# Reshaping a nanobody against an acyl carrier protein

The target was an acyl carrier protein from Nannocystis.

Target sequence: MKSAAEIRDWMVDYLANNLRIERAAIDPSTRLDDYGMQSILAAAMTRDLQDYVGFELPQNIAARHPTIDALAQALADPSLQT

Starting nanobody, numbered sequentially along the chain: EVQLQASGGGLVQAGGSLRLSCAASGSVARIVISAWYRQSPGKERELVAKSEPDGITYADSVKGRFTISNDAAKNTVDLQMNSLKPEDTAVYYCNALILYYYGSGKKVKNVWGQGTQVTVSS

All structures and effects here came from comparing computational predictions, and none was measured.

## Lys50Trp, Pro53Trp, Lys106His and Lys107Leu

A nanobody with tryptophan in place of both Lys50 and Pro53, histidine in place of Lys106 and leucine in place of Lys107 was predicted to bind worse than the starting design. In the binder's second binding loop, CDR2, Lys50 had rested against target Gln38, and Pro53 against target Leu19 and Arg20. Two bulky rings may have been hard to fit there, but the variant gave no reliable structure to check.

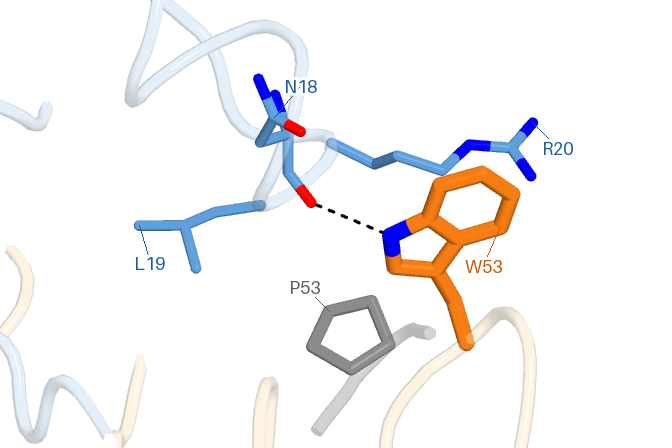
Tryptophan (orange) in place of Pro53 (gray), with target Asn18, Leu19 and Arg20 in blue. Only one of the repeated predictions is pictured each time, with dashes for its possible hydrogen bonds; the description keeps to bonds found in a majority of the models.

## Val32Ile, Thr57Ser, Lys106Leu and Lys107Val

Isoleucine in place of Val32, serine in place of Thr57, leucine in place of Lys106 and valine in place of Lys107 were predicted to weaken binding greatly. Val32, in CDR1, had contacted target Leu19 and Ile21, while the lysines only grazed the target. The variant could not be placed confidently, leaving the cause open.

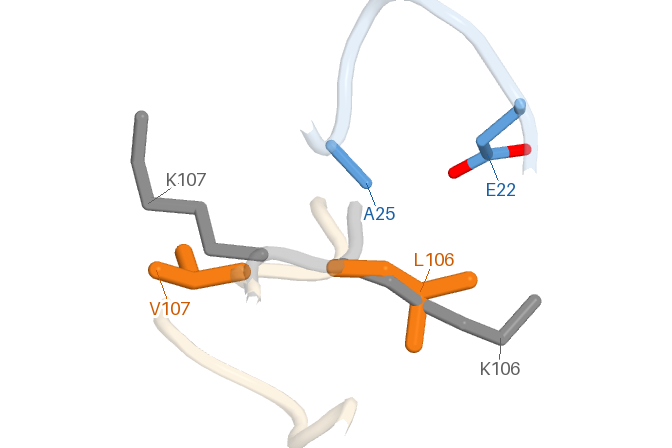
Leucine and valine in place of Lys106 and Lys107, overlaid on the earlier pose near target Glu22 and Ala25.

## Arg30Gln and Leu97Val

Glutamine in place of Arg30 with valine in place of Leu97 was predicted to be harmless but no improvement. Position 30 lost its hydrogen bond to the backbone of target Arg20, and the shorter valine gave up packing against target Leu19 and Tyr35. New contacts, including a salt bridge from binder Lys107 to target Asp27, may have offset these and other losses.

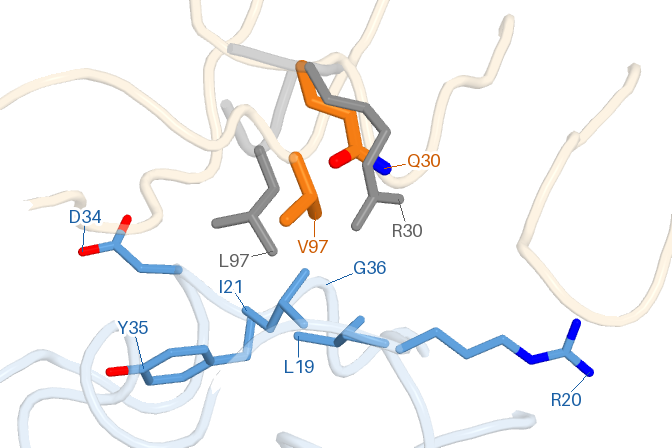
Valine in place of Leu97 and glutamine in place of Arg30, with target Leu19, Arg20 and Tyr35.

## Val32Leu, Glu52Thr, Pro53Met and Lys106Leu

Leucine in place of both Val32 and Lys106, threonine in place of Glu52 and methionine in place of Pro53 were predicted to destabilize the complex severely. No dependable pose emerged. Val32 and Pro53 had both touched target Leu19, so reshaping them together, while removing proline's backbone constraint, may have spoiled that fit.

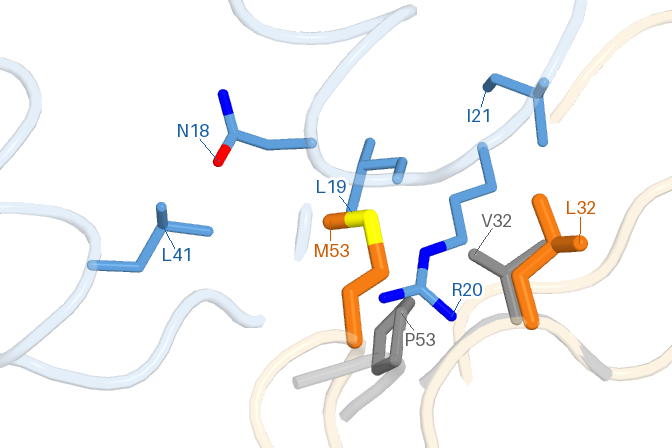
Methionine in place of Pro53 and leucine in place of Val32, overlaid on the earlier pose near target Leu19, Arg20 and Ile21.

## Lys50His and Asn110Phe

With histidine in place of Lys50 and phenylalanine in place of Asn110, predicted binding was essentially unchanged. Histidine kept the contact with target Gln38, and phenylalanine reached target Gly36 as well as Asp34. Binder Leu99's neighbor on target Ile21, Val108, lost that contact, perhaps cancelling any gain.

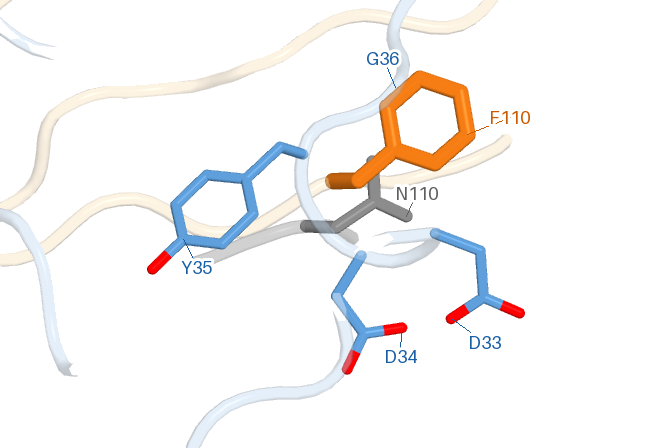
Phenylalanine in place of Asn110, beside target Asp34 and Gly36.

## Ile33Asp, Lys50Asn, Asn95Asp and Asn110Phe

Aspartate in place of both Ile33 and Asn95, asparagine in place of Lys50 and phenylalanine in place of Asn110 were predicted to be very harmful. Ile33 had lain against target Leu19, and a charged group is generally a poor partner for leucine. With four replacements and no trustworthy pose, that explanation remained tentative.

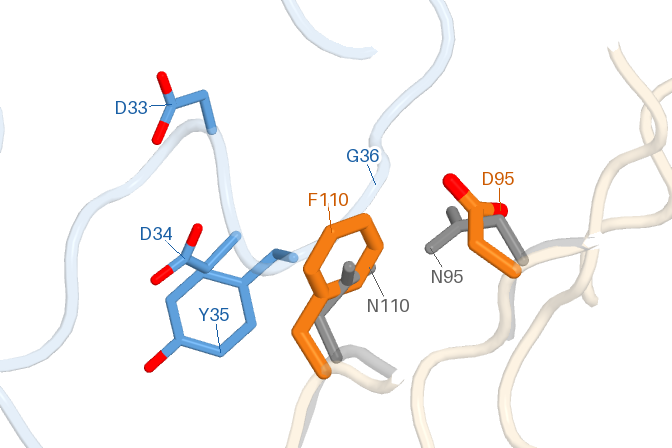
Phenylalanine in place of Asn110 and aspartate in place of Asn95, overlaid on the earlier pose near target Asp33, Asp34 and Tyr35.

## Thr57Ser and Leu99Phe

The variant with serine in place of Thr57 and phenylalanine in place of Leu99 was predicted to bind far worse. Thr57 had made no lasting contact, whereas Leu99, in CDR3, had sat against target Ile21. A rigid ring may have fitted poorly there, though the variant's placement was uncertain. The starting design remained the current lead.

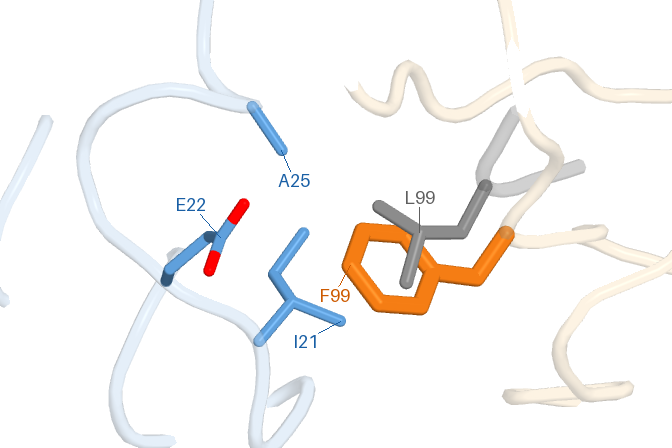
Phenylalanine in place of Leu99, near target Ile21, Glu22 and Ala25.

## Lys50Thr and Asp54Ala

Threonine in place of Lys50 and alanine in place of Asp54 were predicted to strengthen binding, and this variant became the current lead. Position 50 let go of target Gln38, and position 54 traded a salt bridge with target Arg20 for packing against target Ile40. Binder Glu52 now also met Ile40 and hydrogen-bonded to the backbone of target Leu41.

Together, the smaller side chains may have let CDR2 settle against this helix. Exposed salt bridges compete with water, so losing one can cost less than is gained by covering nonpolar surface.

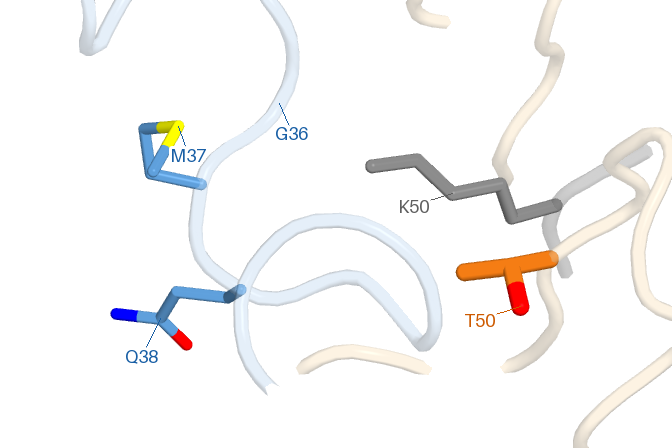
Threonine in place of Lys50, near target Gly36, Met37 and Gln38.

## Glu52Asp, Gly55Pro, Lys107Phe and Asn110Pro

Aspartate in place of Glu52, proline in place of both Gly55 and Asn110, and phenylalanine in place of Lys107 were predicted to weaken binding sharply. Glu52 had engaged target Ile40 and Leu41, and Asn110 target Asp34. The prolines may have distorted their loops, but no credible pose was available to show it.

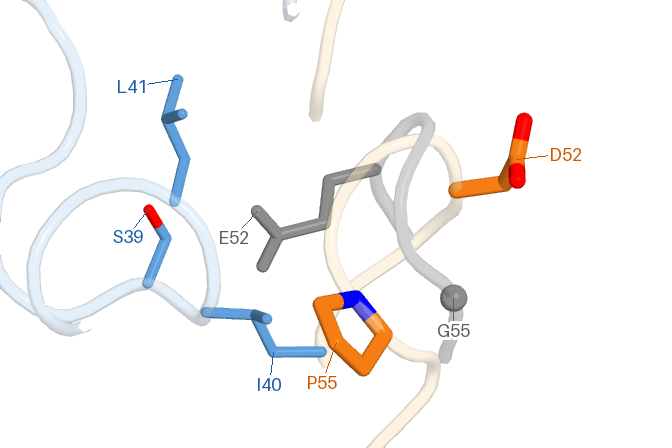
Aspartate in place of Glu52 and proline in place of Gly55, overlaid on the earlier pose near target Ser39, Ile40 and Leu41.

## Arg30Lys and Glu52Asp

Lysine in place of Arg30 with aspartate in place of Glu52 was predicted to be harmful. Lysine preserved the hydrogen bond to the backbone of target Arg20. Aspartate lost glutamate's contacts with target Ile40 and Leu41, and binder Ala54 also left Ile40. In this setting, a side chain one carbon shorter apparently could not reach.

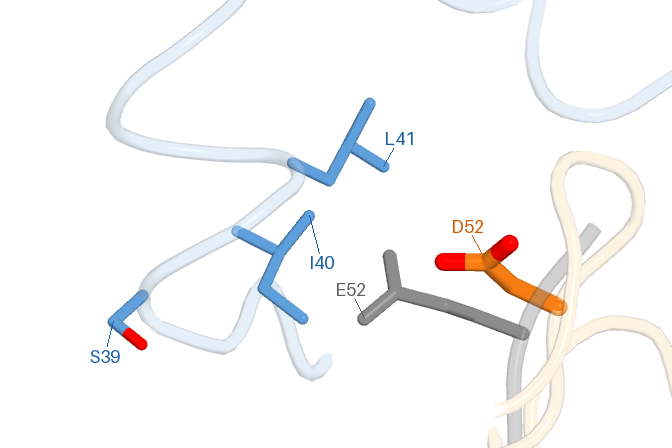
Aspartate in place of Glu52, with target Ser39, Ile40 and Leu41.

## Thr57Ala and Leu97Tyr

Alanine in place of Thr57 and tyrosine in place of Leu97 were predicted to destabilize the complex greatly. Alanine packed against target Ile40, while position 97 exchanged target Leu19 and Tyr35 for Asp33. The nanobody shifted, separating its Val108 from target Tyr35 and its Asn110 from target Asp34. Those losses may have outweighed the new contacts.

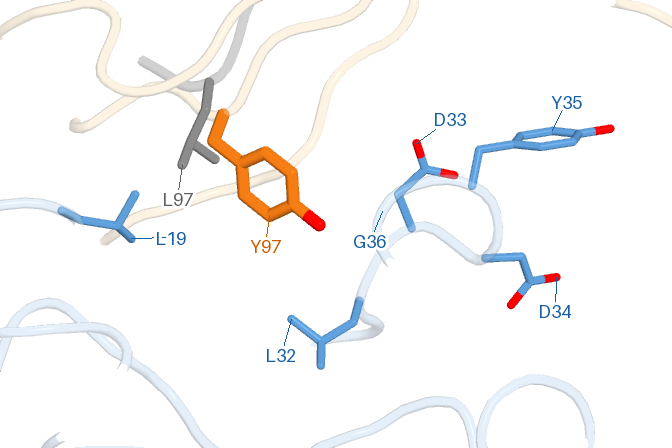
Tyrosine in place of Leu97, with target Leu19, Asp33 and Tyr35.

## Leu99Ile and Val108Ile

With isoleucine in place of both Leu99 and Val108, the nanobody was predicted to bind much worse. Leu99 had contacted target Ile21, while Val108 had touched target Tyr35 and shared a backbone hydrogen bond with target Ala25. The variant had no reliable pose. Since both positions stayed hydrophobic, shape seemed to matter here.

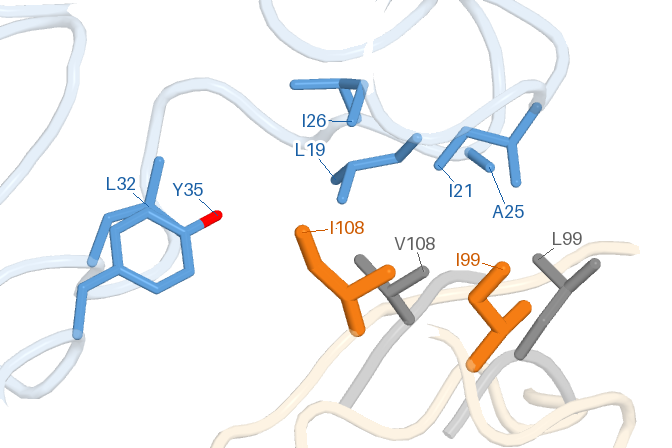
Isoleucine in place of Val108 and Leu99, near target Ile21, Ala25 and Tyr35.

## Ile56Thr and Leu99Val

Threonine in place of Ile56 and valine in place of Leu99 were predicted to weaken binding. Position 56 had no persistent contact before or after, but the shorter valine only brushed target Ile21, suggesting that leucine's reach was useful. On target Ile40, binder Thr57 took over from Ala54.

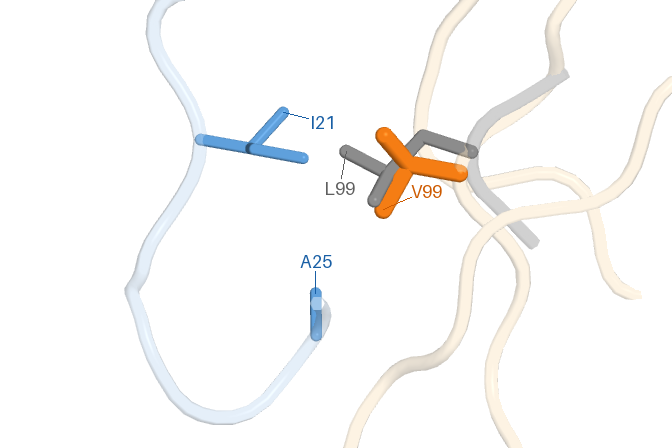
Valine in place of Leu99, with target Ile21 and Ala25.

## Glu52Asp and Ala54Glu

Aspartate in place of Glu52, paired with glutamate in place of Ala54, was predicted to destabilize the complex. Asp52 hydrogen-bonded to target Ser39, and Glu54 leaned on target Leu41. These contacts apparently did not repay the loss of both positions' packing against target Ile40 and of the bond to the Leu41 backbone.

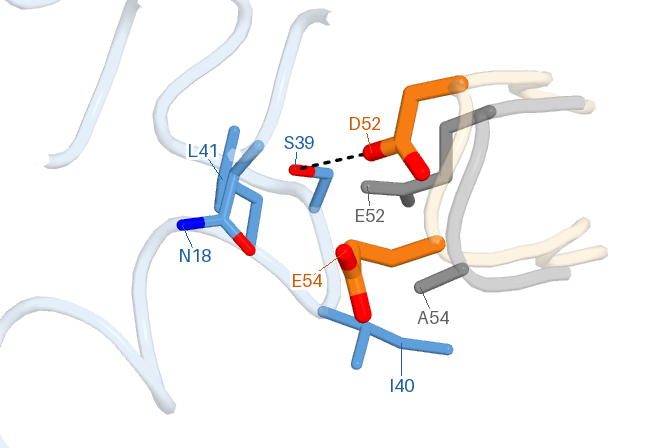
Aspartate in place of Glu52 and glutamate in place of Ala54, near target Ser39, Ile40 and Leu41.

## Val32Met and Val108Leu

Methionine in place of Val32 and leucine in place of Val108 were predicted to be helpful, and joined Thr50 and Ala54 in the current lead. Met32 stayed on target Leu19. Leu108 kept the backbone bond to target Ala25, but its side chain met target Ile21 instead of Tyr35.

The nanobody moved, bringing its Ile33, Leu47 and Trp112 against target Leu41, Gln38 and Asp34, respectively. Binder Ile33 and Leu97 stopped packing against target Leu19, and binder Arg30 lost its hydrogen bond. The longer side chains may have favored a better overall seating, though neither was tested alone.

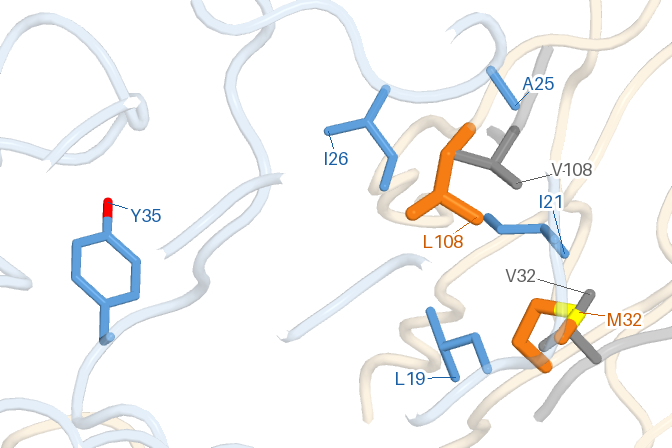
Leucine in place of Val108 and methionine in place of Val32, with target Leu19, Ile21, Ala25 and Tyr35.

## Met32Trp and Lys109His

Tryptophan in place of Met32 with histidine in place of Lys109 was predicted to be highly harmful. Met32 had rested on target Leu19, whereas Lys109 had only skimmed target Thr30. Tryptophan may have been too large and rigid for methionine's space, although no convincing pose showed this.

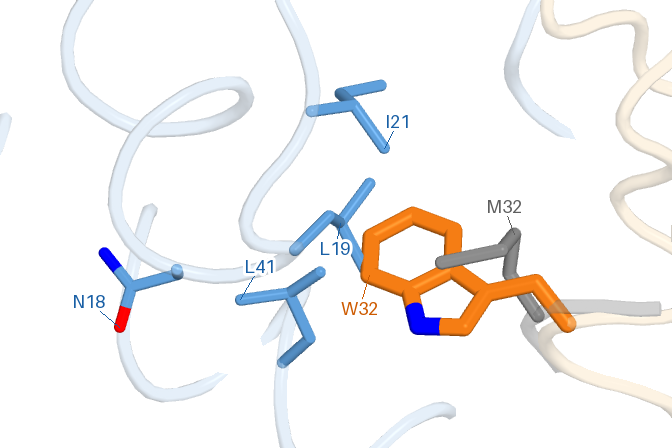
Tryptophan in place of Met32, overlaid on the earlier pose near target Leu19, Ile21 and Leu41.

## Leu99Ile and Leu108Phe

With isoleucine in place of Leu99 and phenylalanine in place of Leu108, binding was predicted to weaken drastically. Both leucines had converged on target Ile21. The new arrangement was uncertain, but altered branching beside a larger ring could have disrupted that shared packing.

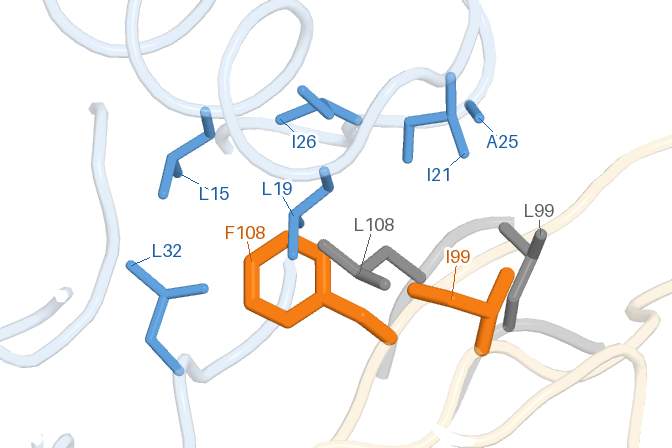
Phenylalanine in place of Leu108 and isoleucine in place of Leu99, near target Leu19, Ile21 and Ala25.

## Ala29Ser, Glu52Asp, Leu97Phe and Lys106Arg

Serine in place of Ala29, aspartate in place of Glu52, phenylalanine in place of Leu97 and arginine in place of Lys106 were predicted to stabilize the complex, and all entered the current lead. Phe97 packed against target Leu32 and Asp33, and Arg106 formed a salt bridge with target Glu22, where their predecessors had made only glancing contacts. Asp52 retained hydrogen bonds to the backbone of target Ile40 and Leu41 and added one to target Ser39. Ser29 made no lasting contact.

Elsewhere, binder Ile33 and Pro53 gained contact with target Leu19 and binder Thr50 with target Ser39, while binder Leu108 left target Ile21. Aspartate suits the exposed backbone NH groups at the start of a helix, and the earlier shift may have brought them within its reach. That could explain its different showing here, but no single replacement could be credited.

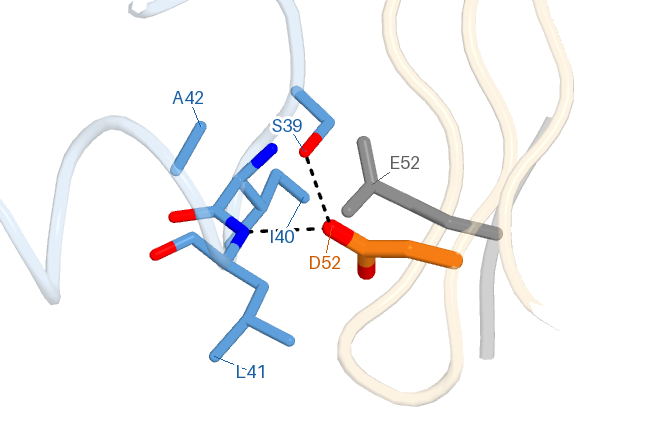
Aspartate in place of Glu52, with target Ser39, Ile40, Leu41 and Ala42.

## Ile33Val, Phe97Met, Arg106Tyr and Leu108Ser

A variant with valine in place of Ile33, methionine in place of Phe97, tyrosine in place of Arg106 and serine in place of Leu108 was predicted to bind far worse. It removed the charge paired with target Glu22 and altered the side chains lying against target Leu19, Leu32 and Asp33. Any of these could have contributed, and no dependable pose distinguished them.

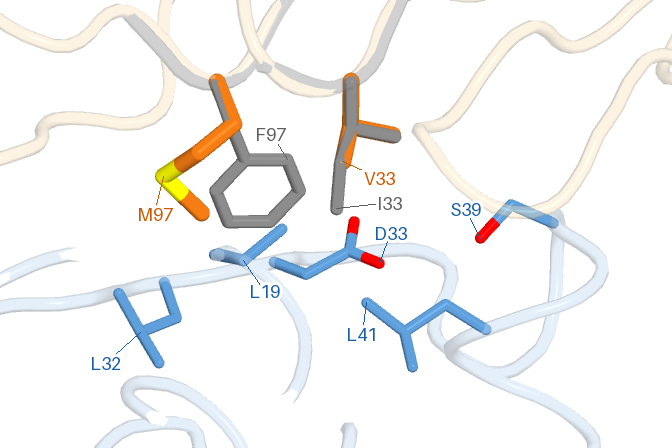
Methionine in place of Phe97 and valine in place of Ile33, overlaid on the earlier pose near target Leu19, Leu32 and Asp33.

## What this target wants from a binder

The best design carried Ser29, Met32, Thr50, Asp52, Ala54, Phe97, Arg106 and Leu108. It was predicted to bind far better than the starting nanobody, with a confidently modelled interface.

Its sequence: EVQLQASGGGLVQAGGSLRLSCAASGSVSRIMISAWYRQSPGKERELVATSDPAGITYADSVKGRFTISNDAAKNTVDLQMNSLKPEDTAVYYCNAFILYYYGSGRKLKNVWGQGTQVTVSS

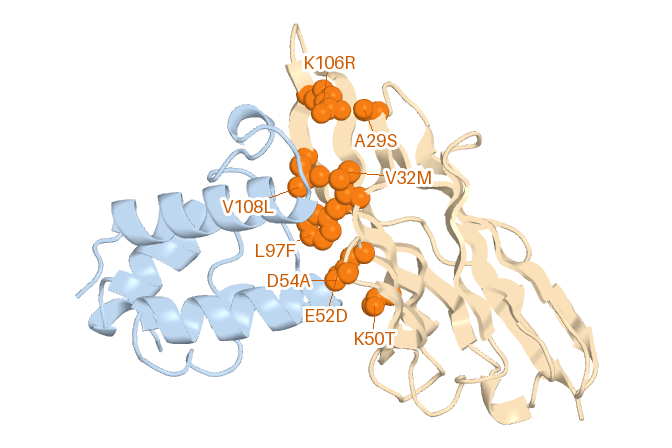
The whole final complex, with the target pale blue, the binder pale orange and the side chains that differ from the start as orange spheres.

The predictions favored moderately sized nonpolar side chains around target Leu19 and Ile21, supplied by binder Met32, Ile33, Pro53 and Leu99. Around target Ser39 to Leu41, they favored compact residues at binder positions 50 and 54 and a hydrogen-bonding carboxylate at 52, whose preferred length seemed to depend on its surroundings.

In CDR3, the favored combination put phenylalanine at 97 against target Leu32 and Asp33, arginine at 106 opposite target Glu22, and the backbone of 108 against target Ala25. The binder's framework also took part, with Tyr37, Arg45 and Trp112 on target Tyr35 and Leu47 on target Gln38.

The predictions disfavored every variant that replaced binder Leu99, as well as those with tryptophan at 32, aspartate at 33, bulky residues at 53, tyrosine at 97 or new loop prolines. Each came with other replacements, so these are choices to treat cautiously in combination, with their individual costs unknown.